# Engineering a Nanobody Against a DUF7736 Protein

The target was a DUF7736 domain-containing protein from Alphaproteobacteria.

Target sequence: MDRLTTEQAAIIGAFTGIACGPFSDIHKLAEQRLGRPIWTHEFAIEGVIVQLREAVREDFLAICATPAPEGDGA

Starting nanobody, numbered sequentially along the chain: EVQLVESGGGLVQPGGSLRLSCAASGYIISTDETGWYRQAPGKGREFVAAIEKDGDTEYADSVKGRFTISRDNSKNTVYLQMNSLRAEDTAVYYCAALDLTGFLKTYWGQGTQVTVSS

Predicted structure:
Amino acid sequence: MDRLTTEQAAIIGAFTGIACGPFSDIHKLAEQRLGRPIWTHEFAIEGVIVQLREAVREDFLAICATPAPEGDGA
Amino acid sequence: EVQLVESGGGLVQPGGSLRLSCAASGYIISTDETGWYRQAPGKGREFVAAIEKDGDTEYADSVKGRFTISRDNSKNTVYLQMNSLRAEDTAVYYCAALDLTGFLKTYWGQGTQVTVSS
């Protein structure tokens, strides 16, 4: 089984709360998606976690739904 | 089996001091960030102070200069020294340890009541 990309691992971590890679990648993703600097202590606050989870929901579902690139014959 | 047990809360007059302790078991508090949060009646839980793995500290603006967070790794304990207490500091104070390694989980204590009454 191939390993996740850095981006996939961060998206999975942000949505599920289960880190598949270093927290620094999840933190960077959170700042990008929420559009502001975020302190580490903010991750203890439920509102920030909810905002992040919603911000990556579509990306997370895309990982789970259609991973294979081949077979795109039109 | 992570447990965080707060102590040191109580009733104090304005201008007084209290020292809160948070003793941890089942988790080494120097692993990641540990901090104090508080919740006043009818309000959401708010950040008070944090101490990072490397010992760097952060404080909410409302407590800067009055509160000091510290850590004793040999006792696996974090402290909050609260000076110049005001009525608005009245809240339940919670210790929290952020486990940012495997499960992105915050461990919370049961809370200790601090009441500042004139």
């Amino acid at each position: 089984m191939d390993r996740l990309t850095t981006e996939q691992a961060a998206i999975i971590g942000a949505f599920t709360g289960i880190a598949c890679g270093p927290f620094s990648d999840i933190h960077k993703l959170a700042e990008q998606r929420l559009g502001r600097p975020i302190w580490t202590h903010e991750f203890a606050i439920e509102g920030v976690i909810v905002q992040l989870r919603e911000a990556v929901r579509e990306d997370f579902l895309a990982i789970c739904a259609t991973p294979a690139p081949e077979g795109d014959g039109a | 089996e992570v447990q965080l047990v707060e102590s040191g809360g109580g009733l104090v007059q304005p201008g007084g001091s209290l020292r809160l302790s948070c003793a941890a078991s089942g988790y080494i508090i120097s692993t990641d960030e540990t901090g104090w949060y508080r919740q006043a009646p009818g309000k959401g839980r708010e950040f008070v102070a944090a101490i990072e793995k490397d010992g760097d500290t952060e404080y909410a603006d409302s407590v800067k200069g009055r509160f000091t967070i510290s850590r004793d790794n040999s006792k696996n304990t974090v402290y909050l020294q609260m000076n110049s207490l005001r009525a608005e500091d009245t809240a339940v104070y919670y210790c929290a340890a952020l486990d940012l390694t495997g499960f992105l989980k915050t461990y919370w204590g049961q809370g200790t009541q601090v009441t500042v009454s004139s």

All structures and binding effects were predicted by computation, and none was measured experimentally.

## 1. Glu33→Ser

The starting nanobody served as the template, the design to be mutated and compared against until a better one replaced it. Glu33→Ser, in its CDR1 loop, left predicted binding about the same. Serine shortened the side chain and removed a negative charge, but neither version could be placed reliably on the target.

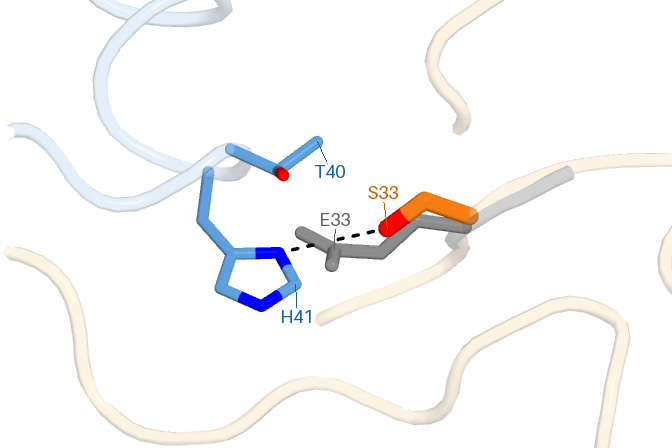
Glu33→Ser is shown with the old side chain in gray, the new one in orange, and target residues Thr40 and His41 in blue. Each close-up shows one of several predicted models, with close polar atoms joined by dashes; the text follows the consensus of the predictions, so the two can differ.

## 2. Leu98→Ile + Gly102→Arg

The CDR3 pair Leu98→Ile + Gly102→Arg came out level with the template in the prediction. One substitution moved a side-chain branch toward the backbone, and the other replaced flexible glycine with a long, positive residue. The binding mode remained uncertain, and neither was kept.

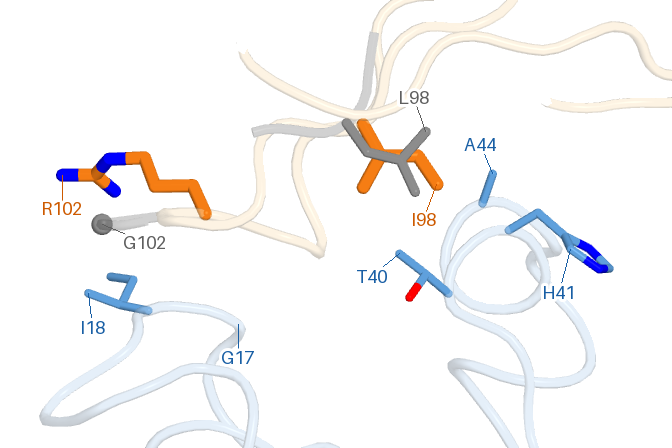
Leu98→Ile + Gly102→Arg is shown with target Gly17, Ile18, Thr40, His41 and Ala44.

## 3. Leu100→Ile + Gly102→Ala + Thr106→Tyr

With Leu100→Ile + Gly102→Ala + Thr106→Tyr in CDR3, predicted affinity fell. These substitutions would tend to restrict the backbone and add aromatic bulk, but without a dependable complex, the loss could not be traced to any contact.

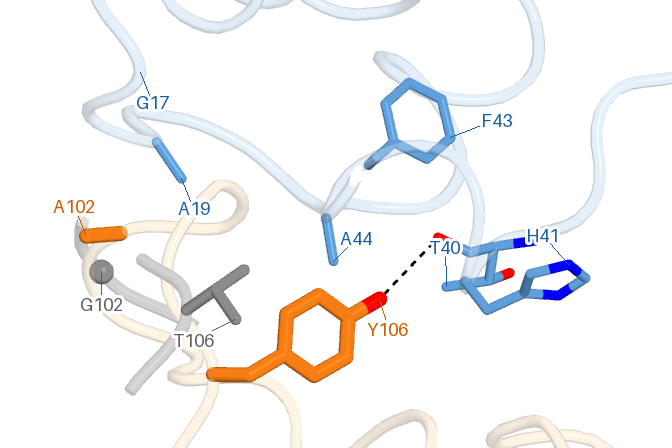
Thr106→Tyr + Gly102→Ala is shown with target Gly17, Ala19, Thr40, His41, Phe43 and Ala44.

## 4. Gly102→Ala + Phe103→Ile

Gly102→Ala + Phe103→Ile, also in CDR3, was computed to be roughly neutral. Unlike the template, this mutant had a defined position on the target: its Ala102 formed a backbone hydrogen bond with target Ala19, and its Ile103 grazed target Gly17. These contacts brought no clear gain, so the template stayed.

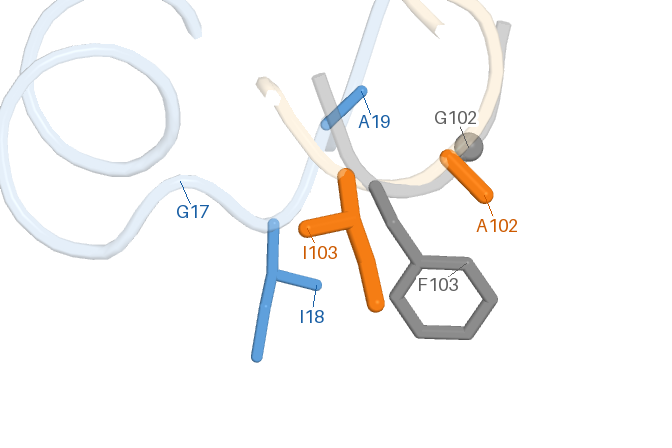
Gly102→Ala + Phe103→Ile is shown with target Gly17, Ile18 and Ala19.

## 5. Leu98→Phe

The single CDR3 substitution Leu98→Phe was disfavored by the calculation. A rigid aromatic ring may have been harder to accommodate than leucine, although neither structure was certain enough to show why.

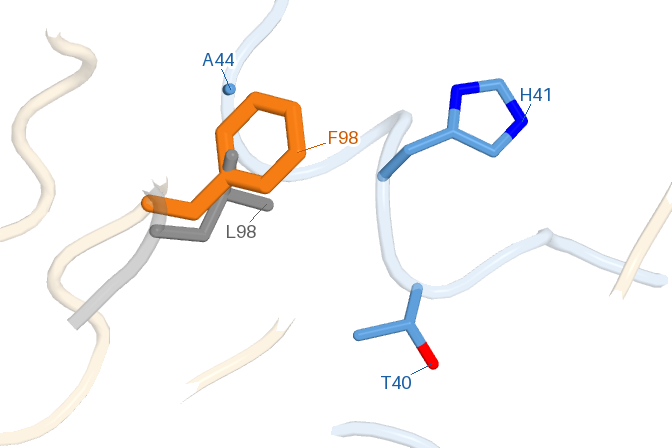
Leu98→Phe is shown with target Thr40, His41 and Ala44.

## 6. Glu58→Ser + Leu98→Asn + Gly102→Gln

Glu58→Ser + Leu98→Asn + Gly102→Gln came out behind in the prediction. CDR2 lost a negative charge, while CDR3 gained two polar amides, one at the expense of a hydrophobic leucine. No reliable contacts were available to explain the decline.

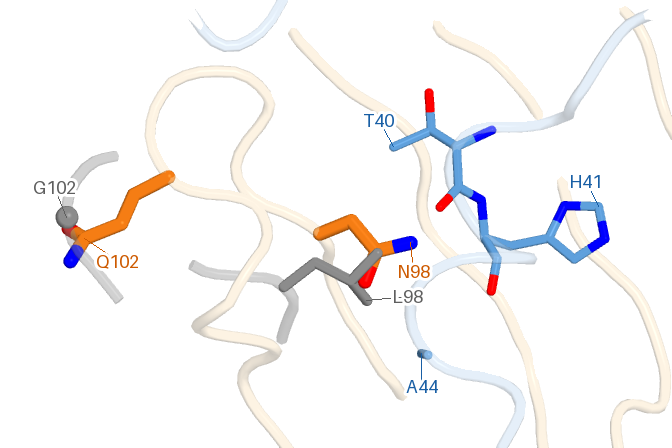
Leu98→Asn + Gly102→Gln is shown with target Thr40, His41 and Ala44.

## 7. Glu33→Gln + Leu104→Phe

Glu33→Gln + Leu104→Phe made little difference to predicted affinity. It neutralized a CDR1 charge and enlarged a hydrophobic CDR3 side chain, but the nanobody's placement remained unresolved. The starting sequence was still the template.

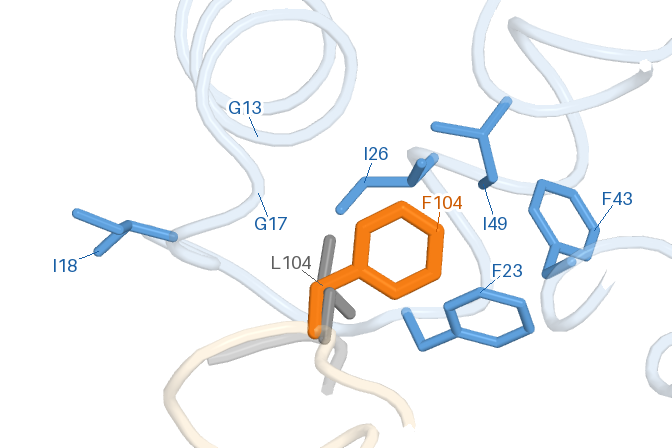
Leu104→Phe is shown with target Gly13, Gly17, Ile18, Phe23, Ile26, Phe43 and Ile49.

## 8. Glu33→Gln + Glu52→Lys + Thr101→Met + Gly102→Arg

The mutant Glu33→Gln + Glu52→Lys + Thr101→Met + Gly102→Arg, altered in all three CDRs, was predicted to bind more tightly and became the template.

The complex was now well defined. The nanobody's Gln33 rested against target Thr40, while its Lys52 made no lasting contact. In CDR3, Met101 brushed target Ala19, and Arg102 formed a backbone hydrogen bond with that same residue. The unchanged Leu104 lay on a hydrophobic patch formed by Phe23, Ile26, Phe43 and Ile49 of the target's helices.

No single substitution could be credited. Gln33 and Arg102 had each appeared in a neutral mutant, suggesting that the gain required Lys52, Met101 or some combination of the four.

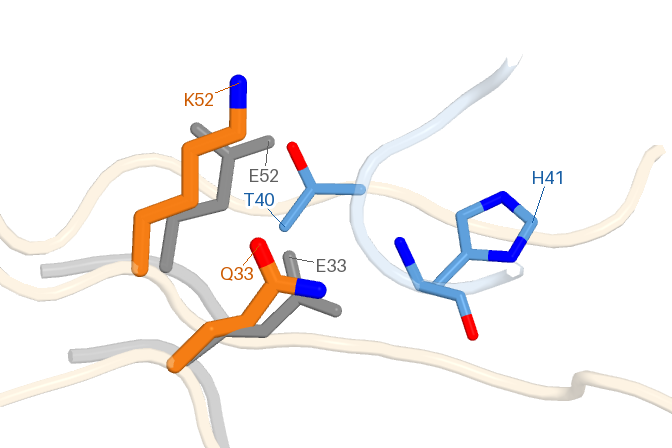
Glu33→Gln + Glu52→Lys is shown with target Thr40 and His41.

## 9. Arg102→Leu + Leu104→Phe

When Arg102→Leu + Leu104→Phe was introduced into CDR3, predicted affinity rose, and both substitutions were carried forward.

Leu102 lay against target Ile18 and lacked the backbone bond that arginine had made to target Ala19. Phe104 kept its backbone bond to target Gly17 but left the hydrophobic patch for Ile18. The nanobody's Phe103 moved the opposite way, from Ile18 onto the patch, and its Met101 now bonded to Ala19. Elsewhere, nanobody Gln33 gained a hydrogen bond to target Thr40, Leu100 gained contact with that threonine, and Leu98 traded it for target Phe43.

CDR3 thus appeared to have slipped by one residue along the target. Seating an aromatic ring on the patch plausibly helped, although the two substitutions' effects were not separated.

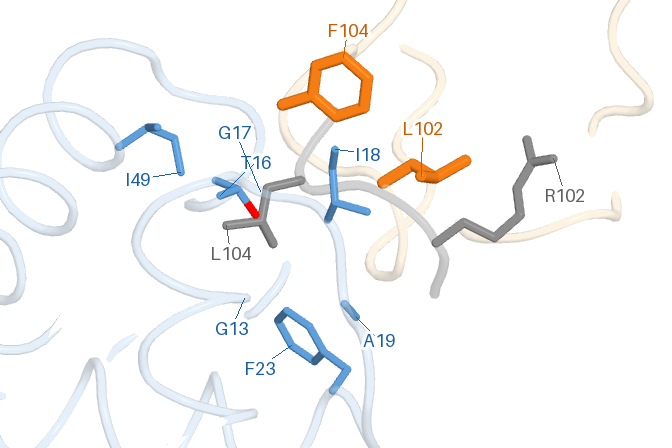
Leu104→Phe + Arg102→Leu is shown with target Gly13, Thr16, Gly17, Ile18, Ala19, Phe23 and Ile49.

## 10. Phe103→Ile

Phe103→Ile came out far behind the template in the prediction. Phe103 had bonded to the backbone of target Gly17 and contacted all four patch residues, whereas the mutant had no dependable binding mode. The smaller, β-branched isoleucine probably could not span the same surface. The substitution may have been tolerated in mutant 4 because the starting nanobody had no settled interface to lose.

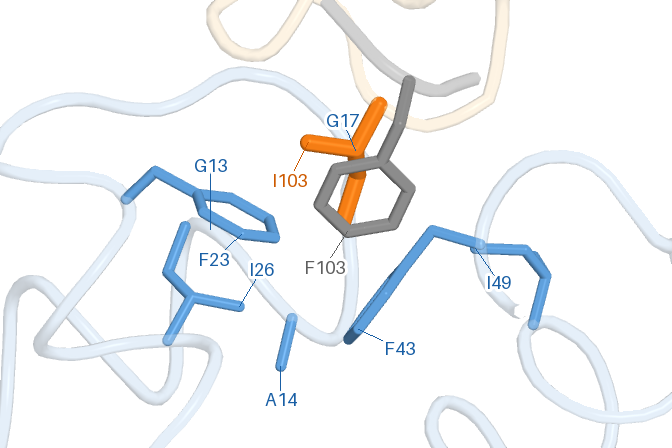
Phe103→Ile is shown with target Gly13, Ala14, Gly17, Phe23, Ile26, Phe43 and Ile49.

## 11. Leu98→Trp + Met101→Phe + Phe103→Tyr + Thr106→Trp

Leu98→Trp + Met101→Phe + Phe103→Tyr + Thr106→Trp was strongly disfavored by the calculation. All four CDR3 positions already touched the target: Leu98 met target Phe43 and Ala44, Met101 met Ala19, Phe103 covered the patch, and Thr106 met Ala44. Enlarging them together may have overcrowded the interface, but the mutant could not be placed reliably, and no one substitution could be blamed.

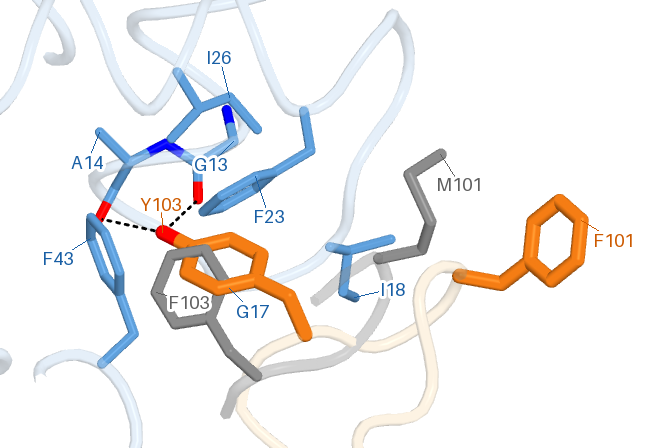
Phe103→Tyr + Met101→Phe is shown with target Gly13, Ala14, Gly17, Ile18, Phe23, Ile26 and Phe43.

## 12. Phe103→Met

With Phe103→Met, the nanobody was predicted to bind much more weakly. The well-defined complex built around the ring was lost. Methionine is hydrophobic but flexible, and it lacks a flat face to set against target Phe23 and Phe43. Together with mutant 10, this suggested that position 103 depended on shape as well as hydrophobicity.

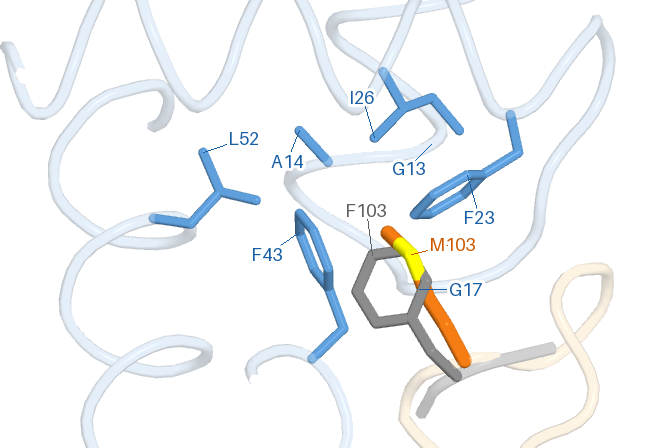
Phe103→Met is shown with target Gly13, Ala14, Gly17, Phe23, Ile26, Phe43 and Leu52.

## 13. Leu98→Phe + Leu100→Ile

The CDR3 pair Leu98→Phe + Leu100→Ile was computed to be highly unfavorable. Leu98 had fitted against target Phe43 and Ala44, and Leu100 against target Phe23 and Thr40, but the mutant's contacts were indeterminate. Both replacements were hydrophobic, so altered shape was the likely problem. Phe98 had also been disfavored alone in mutant 5, whereas Ile100 was never tested separately.

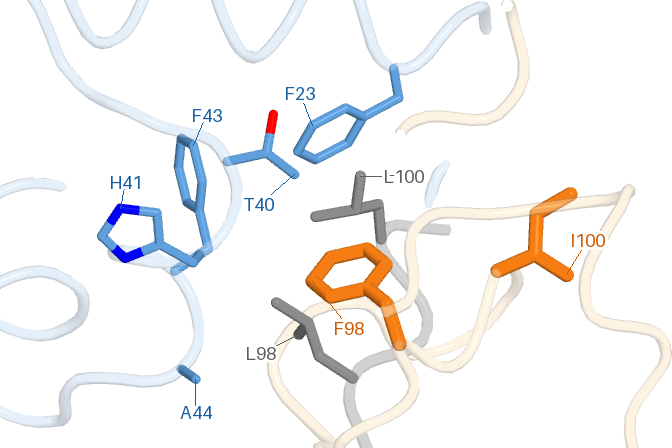
Leu98→Phe + Leu100→Ile is shown with target Phe23, Thr40, His41, Phe43 and Ala44.

## 14. Phe104→Gly

Phe104→Gly, in CDR3, was favored by the calculation and entered the template. Glycine gave up phenylalanine's packing against target Gly17 and Ile18 but retained the backbone hydrogen bond to Gly17. Lost packing did not itself explain a gain. With the neighboring Phe103 occupying the patch, a side chain here was apparently dispensable, and glycine's conformational freedom may have eased strain in the loop.

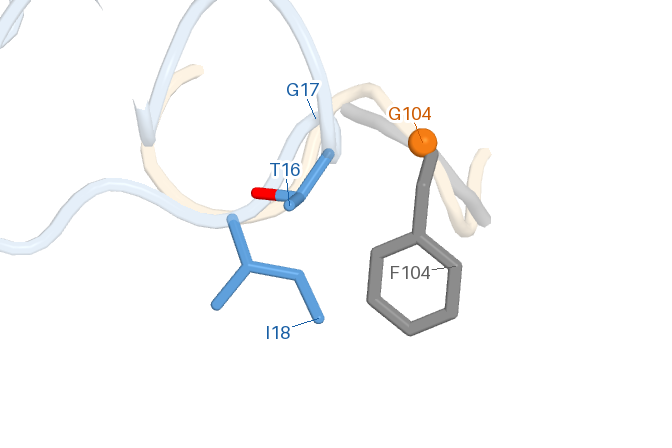
Phe104→Gly is shown with target Thr16, Gly17 and Ile18.

## 15. Thr31→Arg + Thr57→Ile + Leu102→Arg

Thr31→Arg + Thr57→Ile + Leu102→Arg came out ahead in the prediction, and all three were kept. Position 31 in CDR1 and position 57 in CDR2 made no persistent target contact before or after. In CDR3, leucine's packing against target Ile18 gave way to arginine's glancing contact with Gly17 and Ile18. The contacts therefore did not account for the improvement. Added positive charge might have suited the target, which is acidic overall, but this was not tested separately.

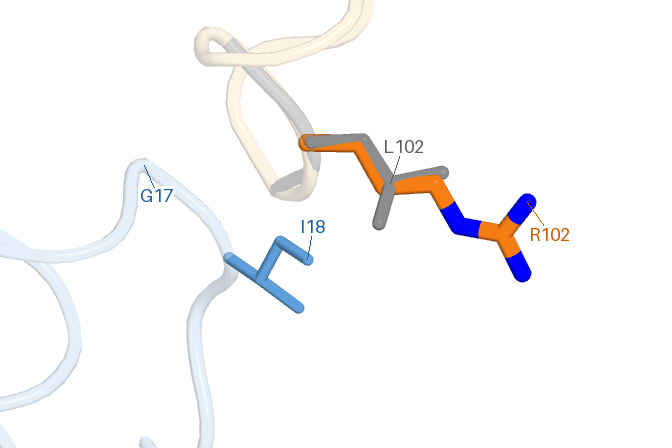
Leu102→Arg is shown with target Gly17 and Ile18.

## 16. Met101→Tyr + Phe103→Tyr

With Met101→Tyr + Phe103→Tyr in CDR3, predicted affinity fell, and the template was retained.

Tyr101 preserved methionine's contacts with target Ala19 and Phe23, adding packing against Pro22 and a hydrogen bond to the Phe23 backbone. Tyr103 gained hydrogen bonds to the backbone of target Gly13 and Ala14 but lost packing against Ala14 and Ile26. Burying a hydroxyl in a hydrophobic site can cost more in desolvation and fit than new hydrogen bonds repay. That may have happened at position 103, although either tyrosine could have been responsible.

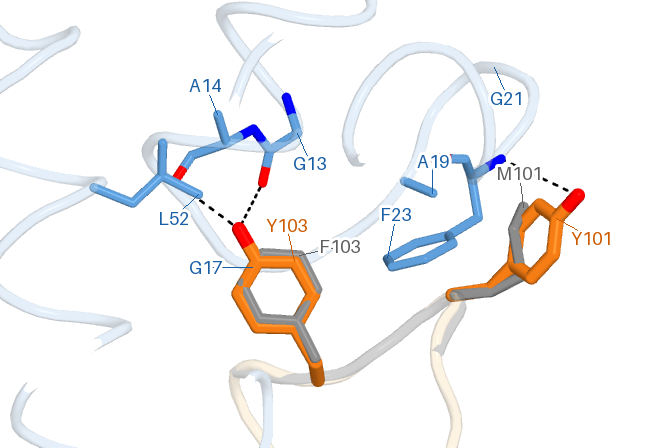
Phe103→Tyr + Met101→Tyr is shown with target Gly13, Ala14, Gly17, Ala19, Gly21, Phe23 and Leu52.

## The resulting design

Mutant 15 was the best overall and was predicted to bind far more tightly than the starting nanobody. It carried Thr31→Arg + Glu33→Gln + Glu52→Lys + Thr57→Ile + Thr101→Met + Gly102→Arg + Leu104→Gly.

Final sequence: EVQLVESGGGLVQPGGSLRLSCAASGYIISRDQTGWYRQAPGKGREFVAAIKKDGDIEYADSVKGRFTISRDNSKNTVYLQMNSLRAEDTAVYYCAALDLMRFGKTYWGQGTQVTVSS

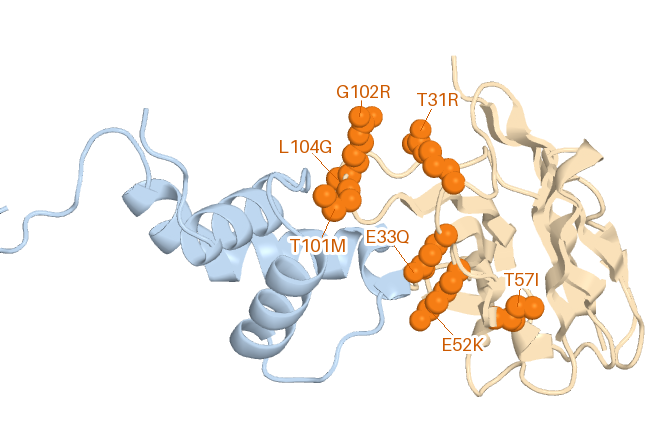
The final complex is shown with the target in pale blue, the nanobody in pale orange, and side chains that differ from the start as orange spheres.

## What the predictions favored

The predictions favored an interface carried by CDR3, with phenylalanine at 103 covering target Phe23, Ile26, Phe43 and Ile49, and leucines at 98 and 100 extending the hydrophobic contact. Backbone hydrogen bonds fastened CDR3 to a target loop, joining Met101 to target Ala19 and both Phe103 and Gly104 to target Gly17. Glycine was preferred to phenylalanine at 104, while 102 accommodated leucine or arginine.

Around this core, nanobody Gln33 supplied a hydrogen bond to target Thr40, and Glu58 lay against target Trp39. Framework residues Tyr37, Phe47 and Trp108, which were never varied, together covered target His41, Ala44 and Ile45.

The calculations argued against isoleucine or methionine at 103 once the ring was seated, against phenylalanine at 98, and against introducing several larger aromatics into CDR3 together, even when they added hydrogen bonds.